Nanobody variants against a BFN domain-containing protein

Target, a BFN domain-containing protein: MLIEMKVEGLLFDPRSGMYILLLQQVDGEETLPIWIGKPEADSIALALGKVLTPRPLTHDLIKNILDELEVRITKVVITDLIDNTYYALIYTHDGIREKTIDSRPSDAVAIALRVQAPIFVEEGIFELRKADELEEWLKNLKPEDFGNIM

Starting nanobody (VHH) binder: EVQLLESGGGEVQPGGSLRLSCAASGFTFKWAMMSWYRQAPGKQREWVSTINPGGKTYYAESVKGRFTISRDNAKNTLYLQMSSLRAEDTAVYYCAAKLLLVLVPGKDYDPNAIYWGQGTLVTVKP

Folding the sequences together gives this model.
Amino acid sequence: MLIEMKVEGLLFDPRSGMYILLLQQVDGEETLPIWIGKPEADSIALALGKVLTPRPLTHDLIKNILDELEVRITKVVITDLIDNTYYALIYTHDGIREKTIDSRPSDAVAIALRVQAPIFVEEGIFELRKADELEEWLKNLKPEDFGNIM
Amino acid sequence: EVQLLESGGGEVQPGGSLRLSCAASGFTFKWAMMSWYRQAPGKQREWVSTINPGGKTYYAESVKGRFTISRDNAKNTLYLQMSSLRAEDTAVYYCAAKLLLVLVPGKDYDPNAIYWGQGTLVTVKP
């Protein structure tokens, strides 16, 4: 069963220097945190802010290539969690057949935001993930980690 | 636009209590590190207390056991309950926020930036 998600935003993790992609269930309470690198976070943030760049960046180029080939992205799905690695599929349709492309969740989301495609998670992901991971990260945040202690 | 509006300051006798409030707007309050600072006349601004997004609290040694920081994410409000007040607690108290949630890179979210309120005066009579 597919659960529709939206990007709530990106949290900065000062301990790792990575970002947390925060996905929120559209009509529910489920939250999915995915740690991603800065380049992928920057790409997602540009799409969220609808920032136009002078030259197409990698995810813009991917969109442009699919547009030229007359292939539409219909949805992206986060499908699996295996050995602490999330997997995603980009669903495409060329007017005749649906196909899927293996992807990292970060890339799938970056592309989905640019083409306004819906983002889904397989329901079973919520049973596989560490339910308290975000809460544990929050508990371990100290003022020193953000430089707001004198 | 980030806004922080303190209230609840006033005059109090030694040993008395006050509750400060800080109404926040213009950002996702639940994802912010929230702090109180204070500045006595002629002194440097000093840190008083912090509460992280998960609700964990931290206190300066000078206020431990007397002050309690709390937050209400539904009301976007930060609180400081002050008890057993002393003359040396007389200061302007400032609400401060540090934002963790980044929606657009570089626009409103410098992870090193601290947003400040205008302050509320607390006077503990001699």

Numbering is sequential along each chain and follows no antibody scheme. The site combines a target strand around E8 to F12 with a partly helical stretch from L134 to M150. The binder's CDR3 pairs with the strand through backbone hydrogen bonds, CDR1 rests on a cluster of leucines, and CDR2 lies along target residues L138 to P143. Both CDR1 and CDR3 touch target F146. All structures and outcomes here are computed, and none reflects a measured affinity. Each step is compared with the working design, the best variant so far, which at first is the starting sequence.

Step 1 changes K to R at position 98 and L to F at position 100, both in CDR3, and predicted affinity falls. Both original residues pack against target F146, while binder K98 hydrogen-bonds to its backbone and binder L100 pairs with the backbone of target F12. The variant cannot be placed reliably on the target, so crowding by the larger side chains is only a possible explanation.

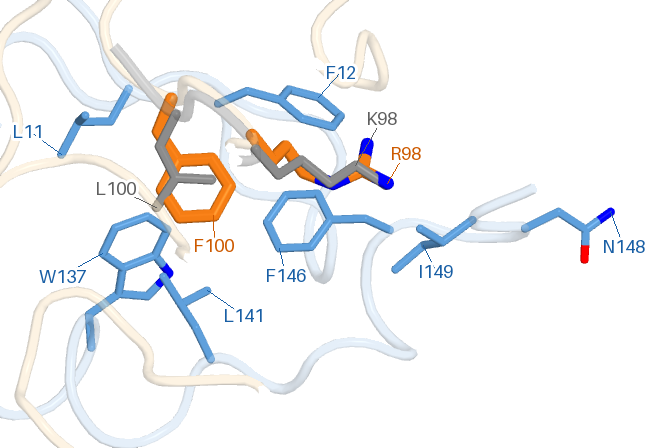
K to R at position 98 and L to F at position 100, with old side chains gray, new ones orange and target residues, including F12 and F146, blue. Here and below, any dashes link polar atoms that lie close in one sampled model; the discussion ignores those that don't recur across predictions.

Step 2 changes K to V at position 56 in CDR2 and D to I at position 108 in CDR3, and predicted affinity rises sharply. Binder K56 only grazes target K139, whereas valine packs against it, and binder P53 gains contact with target L141. Position 108 makes no lasting contact before or after. Removing a positive charge beside a target lysine may help, although neither mutation is tested alone. Both enter the working design.

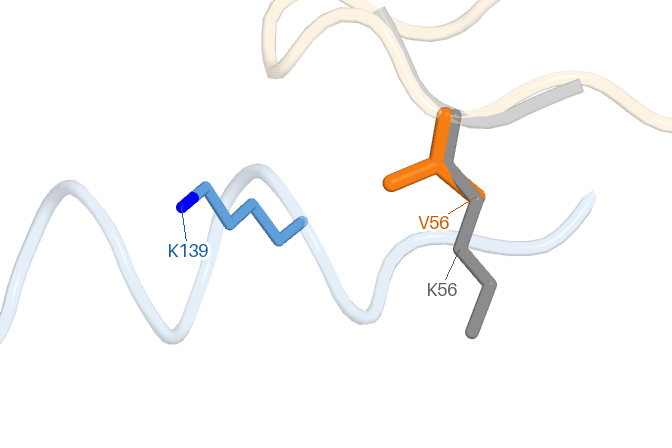
K to V at position 56, beside target K139.

In step 3, I to M at position 108 leaves predicted affinity about the same. Neither hydrophobic side chain engages the target steadily here, which is consistent with the outcome. The working design keeps isoleucine.

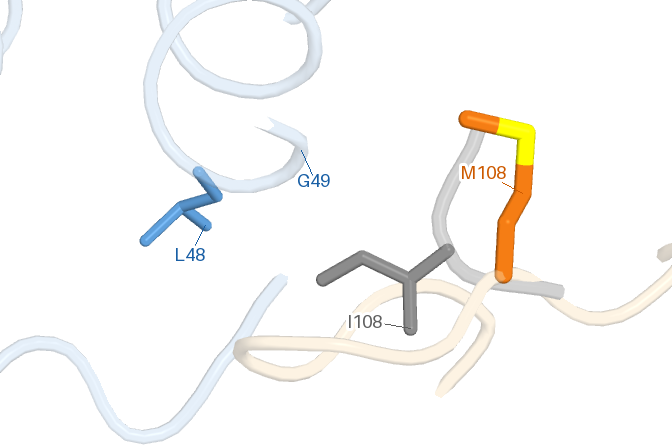
I to M at position 108, with target L48 and G49.

Step 4 combines P to V at position 53 in CDR2 with V to K at position 104 in CDR3, and predicted affinity decreases greatly. Binder P53 lies against target L138 and L141, but valine reaches only L138. Lysine at 104 gives up a marginal contact with target A45. Losing proline's fit and backbone restraint could be responsible, as could the added charge.

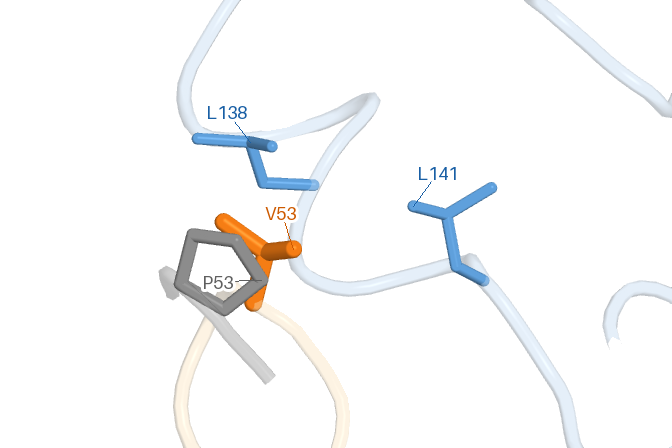
P to V at position 53, with target L138 and L141.

Step 5, M to T at position 33 in CDR1 and I to V at position 114 in CDR3, is predicted to be very harmful. Binder M33 spans target L141 and F146, while the shorter threonine retains only F146. Binder N52 also loses its hydrogen bond to the target K139 backbone, and binder P53 parts from target L141. Position 114 has no stable contact in either model, which suggests, without proving, that methionine's reach matters.

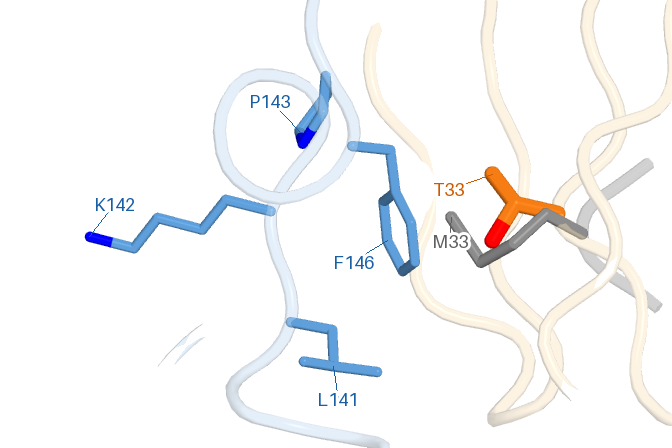
M to T at position 33, with target L141, K142, P143 and F146.

Step 6 changes G to E at position 54 in CDR2 and V to Y at position 102 in CDR3, and predicted affinity falls. Tyrosine preserves the backbone bond to target L10 and adds packing on target L10 and Y19. Glutamate lies more closely against target L138 and K139 than glycine does, but brings its negative charge near target E135. That repulsion may outweigh the added contacts.

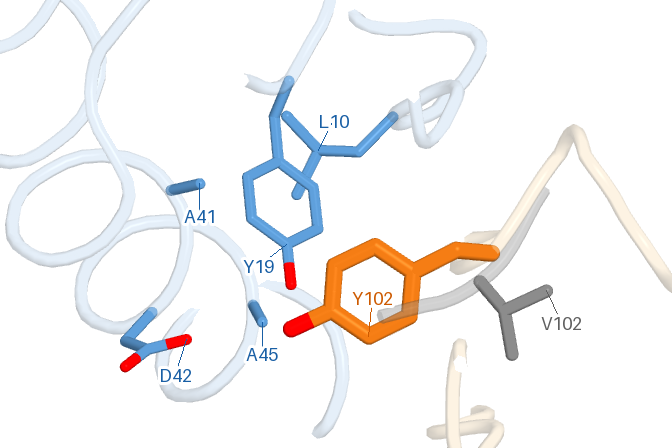
V to Y at position 102, with target residues including L10, Y19 and A45.

Step 7 makes a single CDR2 mutation, N to V at position 52, and predicted affinity decreases. Asparagine hydrogen-bonds to the backbone of target L138, K139 and L141. Valine has no polar side-chain group and merely brushes this segment, while binder M33 and P53 both lose contact with target L141. The amide appears to hold the segment where neighboring binder residues can pack against it.

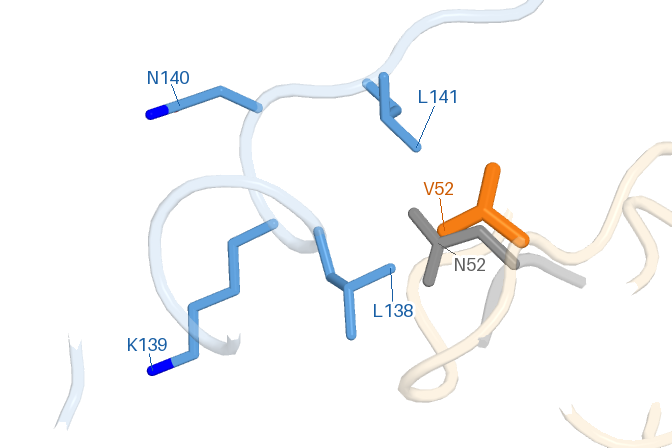
N to V at position 52, with target L138 through L141.

In step 8, W to P at position 31 in CDR1 accompanies Y to V at position 58 in CDR2, and predicted affinity falls steeply. Binder W31 covers target L11, L22, L134 and L138 and hydrogen-bonds to target E8. Binder Y58 bonds to the target L141 backbone and lies along L141 to P143. The variant yields no dependable bound structure, plausibly because two large aromatic contacts disappear together.

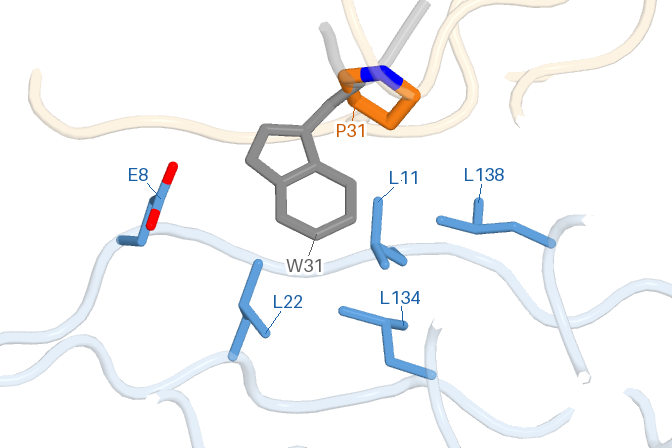
W to P at position 31, with target E8, L11, L22, L134 and L138.

Step 9 pairs K to R at position 30 in CDR1 with Y to I at position 58 and is predicted to be harmful. Neither residue at 30 engages the target consistently. Isoleucine at 58 keeps only the contact with target P143 and lacks tyrosine's hydrogen bond, while binder M33, N52 and P53 each lose an interaction nearby. The missing tyrosine is the likelier cause.

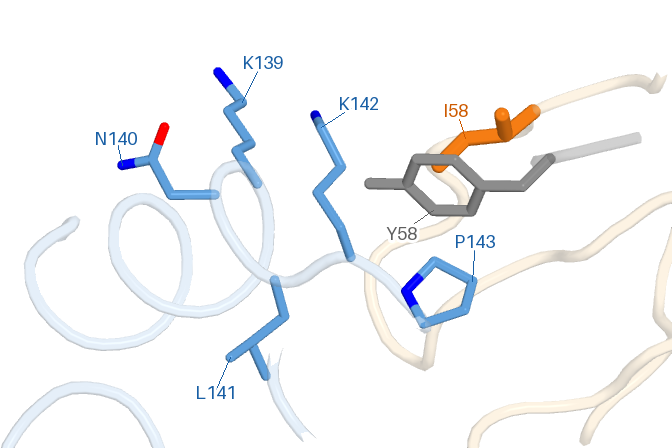
Y to I at position 58, with target K139 through P143.

Step 10 changes P to H at position 53 and L to V at position 100, and predicted affinity decreases. Binder V100 keeps contact with target F146, adds target W137 and pairs with the target F12 backbone. However, histidine at 53 touches target L138 without reaching L141, and binder Y58 loses its bond to that residue's backbone. The CDR2 losses may outweigh any benefit in CDR3.

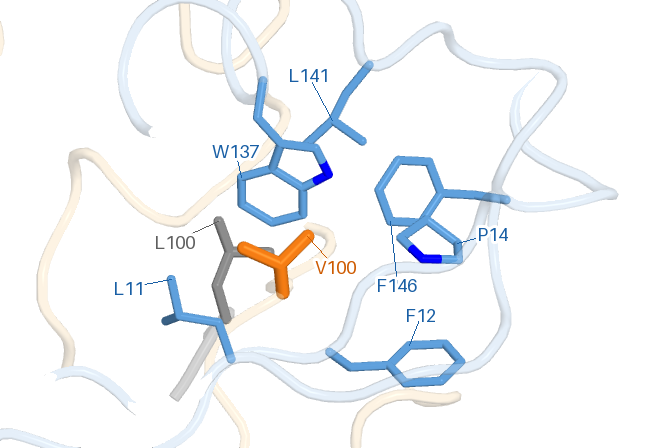
L to V at position 100, with target residues including F12, W137 and F146.

With V to I at position 56 and Y to P at position 58 in step 11, predicted affinity falls. Isoleucine meets target K139 as valine does. Proline touches target M150 but gives up tyrosine's hydrogen bond and its packing along target L141 to P143. The neighboring losses of step 9 recur, suggesting that binder Y58 helps organize this patch.

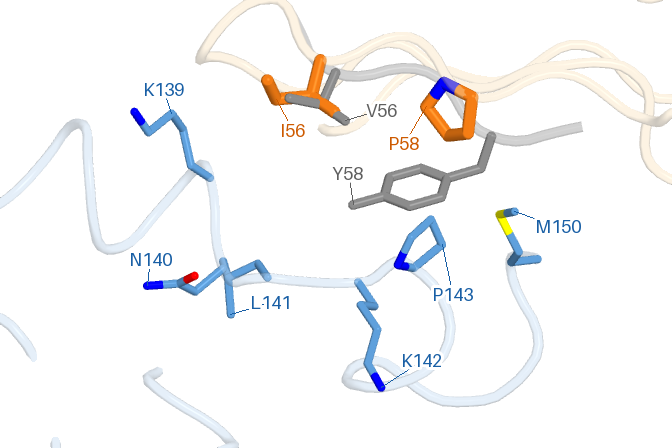
V to I at position 56 and Y to P at position 58, with target K139 through P143 and M150.

Step 12 changes V to F at position 102 and L to A at position 103, both in CDR3, and predicted affinity increases. Phenylalanine retains the backbone bond to target L10 and adds packing on target L10, L11, F12 and Y19. Whereas binder L103 only skims target A45, alanine sits against A45 and L10 and forms its own backbone bond to L10. An aromatic ring with a small neighbor may let the loop settle closer to the strand, though their contributions are not separated. Both mutations are carried forward.

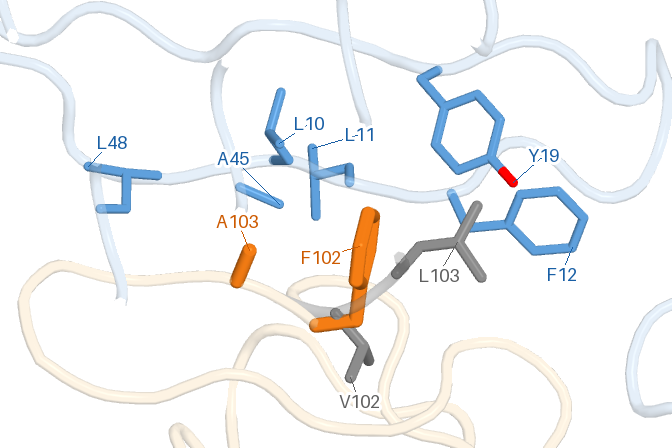
V to F at position 102 and L to A at position 103, with target residues including L10, F12, Y19 and A45.

Step 13, W to Y at position 31, is predicted to be helpful. Tyrosine covers the same target leucines as tryptophan but lacks the hydrogen bond to target E8. The contacts do not explain the gain, although the smaller ring may fit more comfortably. Binder Y31 joins the working design.

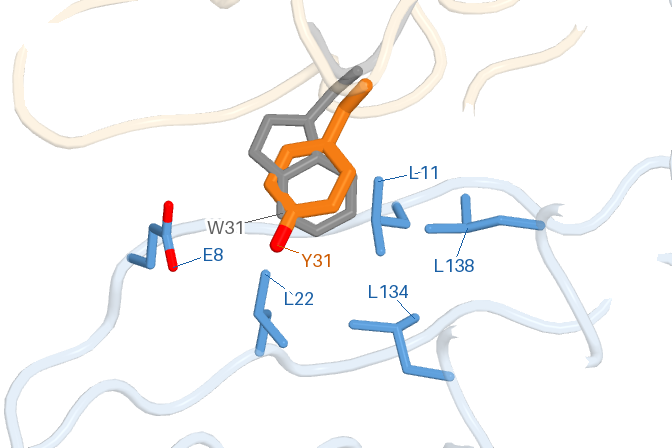
W to Y at position 31, with target E8, L11, L22, L134 and L138.

Step 14 changes P to L at position 53 and G to P at position 106 in CDR3, and predicted affinity decreases sharply. Leucine keeps the contacts with target L138 and L141 and adds target W137. In the working design, binder G106 forms a backbone hydrogen bond with target L48. Proline loses this bond, and binder A103 separates from target A45. Proline's rigidity and lack of an amide hydrogen may disrupt CDR3, although a cost at position 53 cannot be excluded.

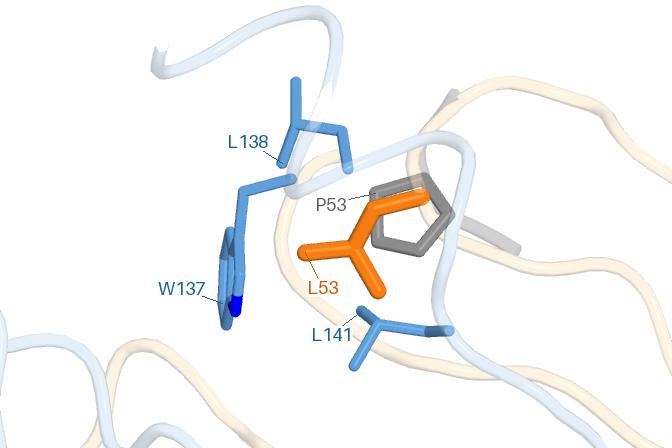
P to L at position 53, with target W137, L138 and L141.

Step 15, I to T at position 114, is predicted to be harmless but brings no gain. Binder I114 now rests on target F146 and I149, and threonine gives up both contacts. Target F146 also loses binder S35 but gains binder L100, which may compensate. Isoleucine is retained.

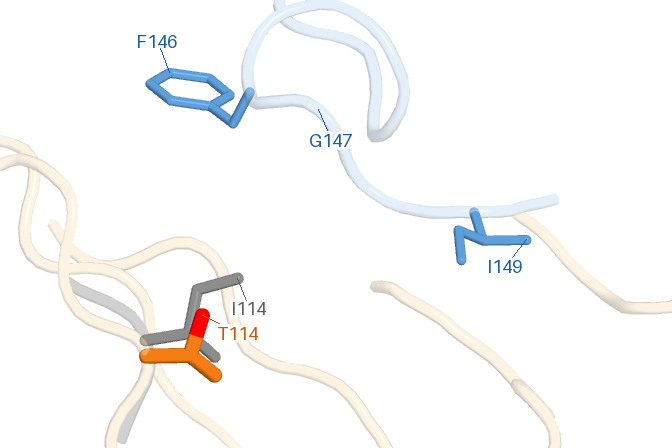
I to T at position 114, with target F146, G147 and I149.

Step 16 changes M to H at position 33 and M to W at position 34 in CDR1, and predicted affinity falls. Binder M33 contacts target L141, D145 and F146, while histidine keeps only F146. Tryptophan at 34 loses a faint contact with target F146, and binder L101 comes away from target G9 and L10. As in step 5, losing the flexible methionine at 33 may be costly, and the bulky tryptophan could also shift the loop.

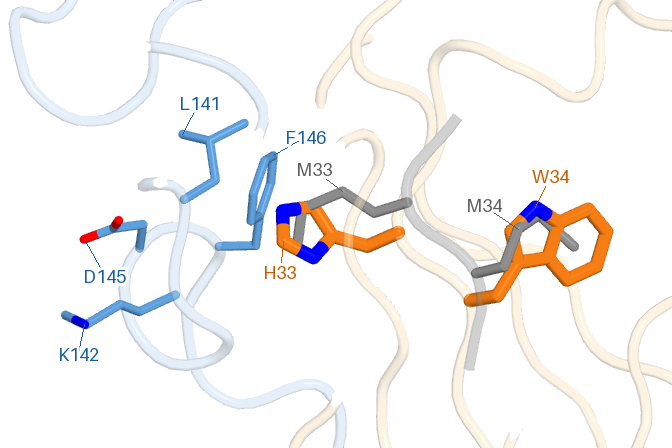
M to H at position 33 and M to W at position 34, with target L141, K142, D145 and F146.

The best design overall carries the mutations of steps 2, 12 and 13, giving binder Y31, V56, F102, A103 and I108. Its predicted affinity is far above that of the start, and its interface is modelled with confidence. In this model binder I108 packs against target A45 and G49.

Final sequence: EVQLLESGGGEVQPGGSLRLSCAASGFTFKYAMMSWYRQAPGKQREWVSTINPGGVTYYAESVKGRFTISRDNAKNTLYLQMSSLRAEDTAVYYCAAKLLLFAVPGKIYDPNAIYWGQGTLVTVKP

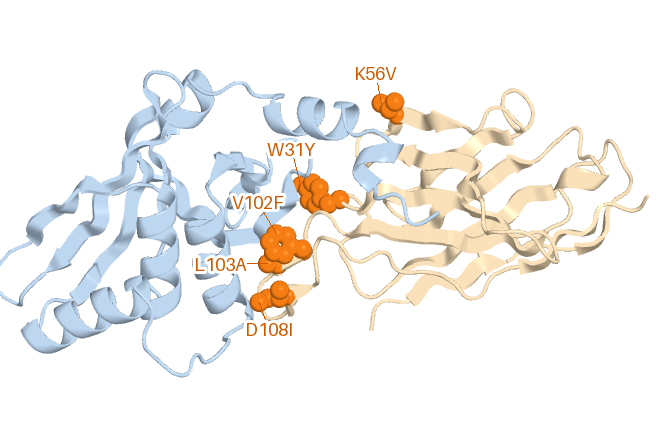
The final complex, with the target pale blue, the binder pale orange and side chains that differ from the start as orange spheres.

Along the target's L138 to F146 stretch, the predictions favor a binder that combines nonpolar packing with hydrogen bonds to the backbone: methionine at 33, asparagine at 52, proline at 53, tyrosine at 58 and lysine at 98. Of these, only position 52 is tested alone. On the target's leucine cluster they favor an aromatic residue at binder position 31, with tyrosine ahead of tryptophan. Along the target strand they favor CDR3 backbone pairing, with phenylalanine at 102 beside a small alanine at 103, and glycine at 106 to bond with target L48. Uncharged, hydrophobic residues at binder positions 56 and 108 are favored as a pair, while 108 tolerates methionine and 114 tolerates threonine. The predictions argue against like charges near target E135 or K139, proline at binder positions 31, 58 or 106, and mutations that loosen the contacts around target L141, though most of this evidence comes from paired mutations.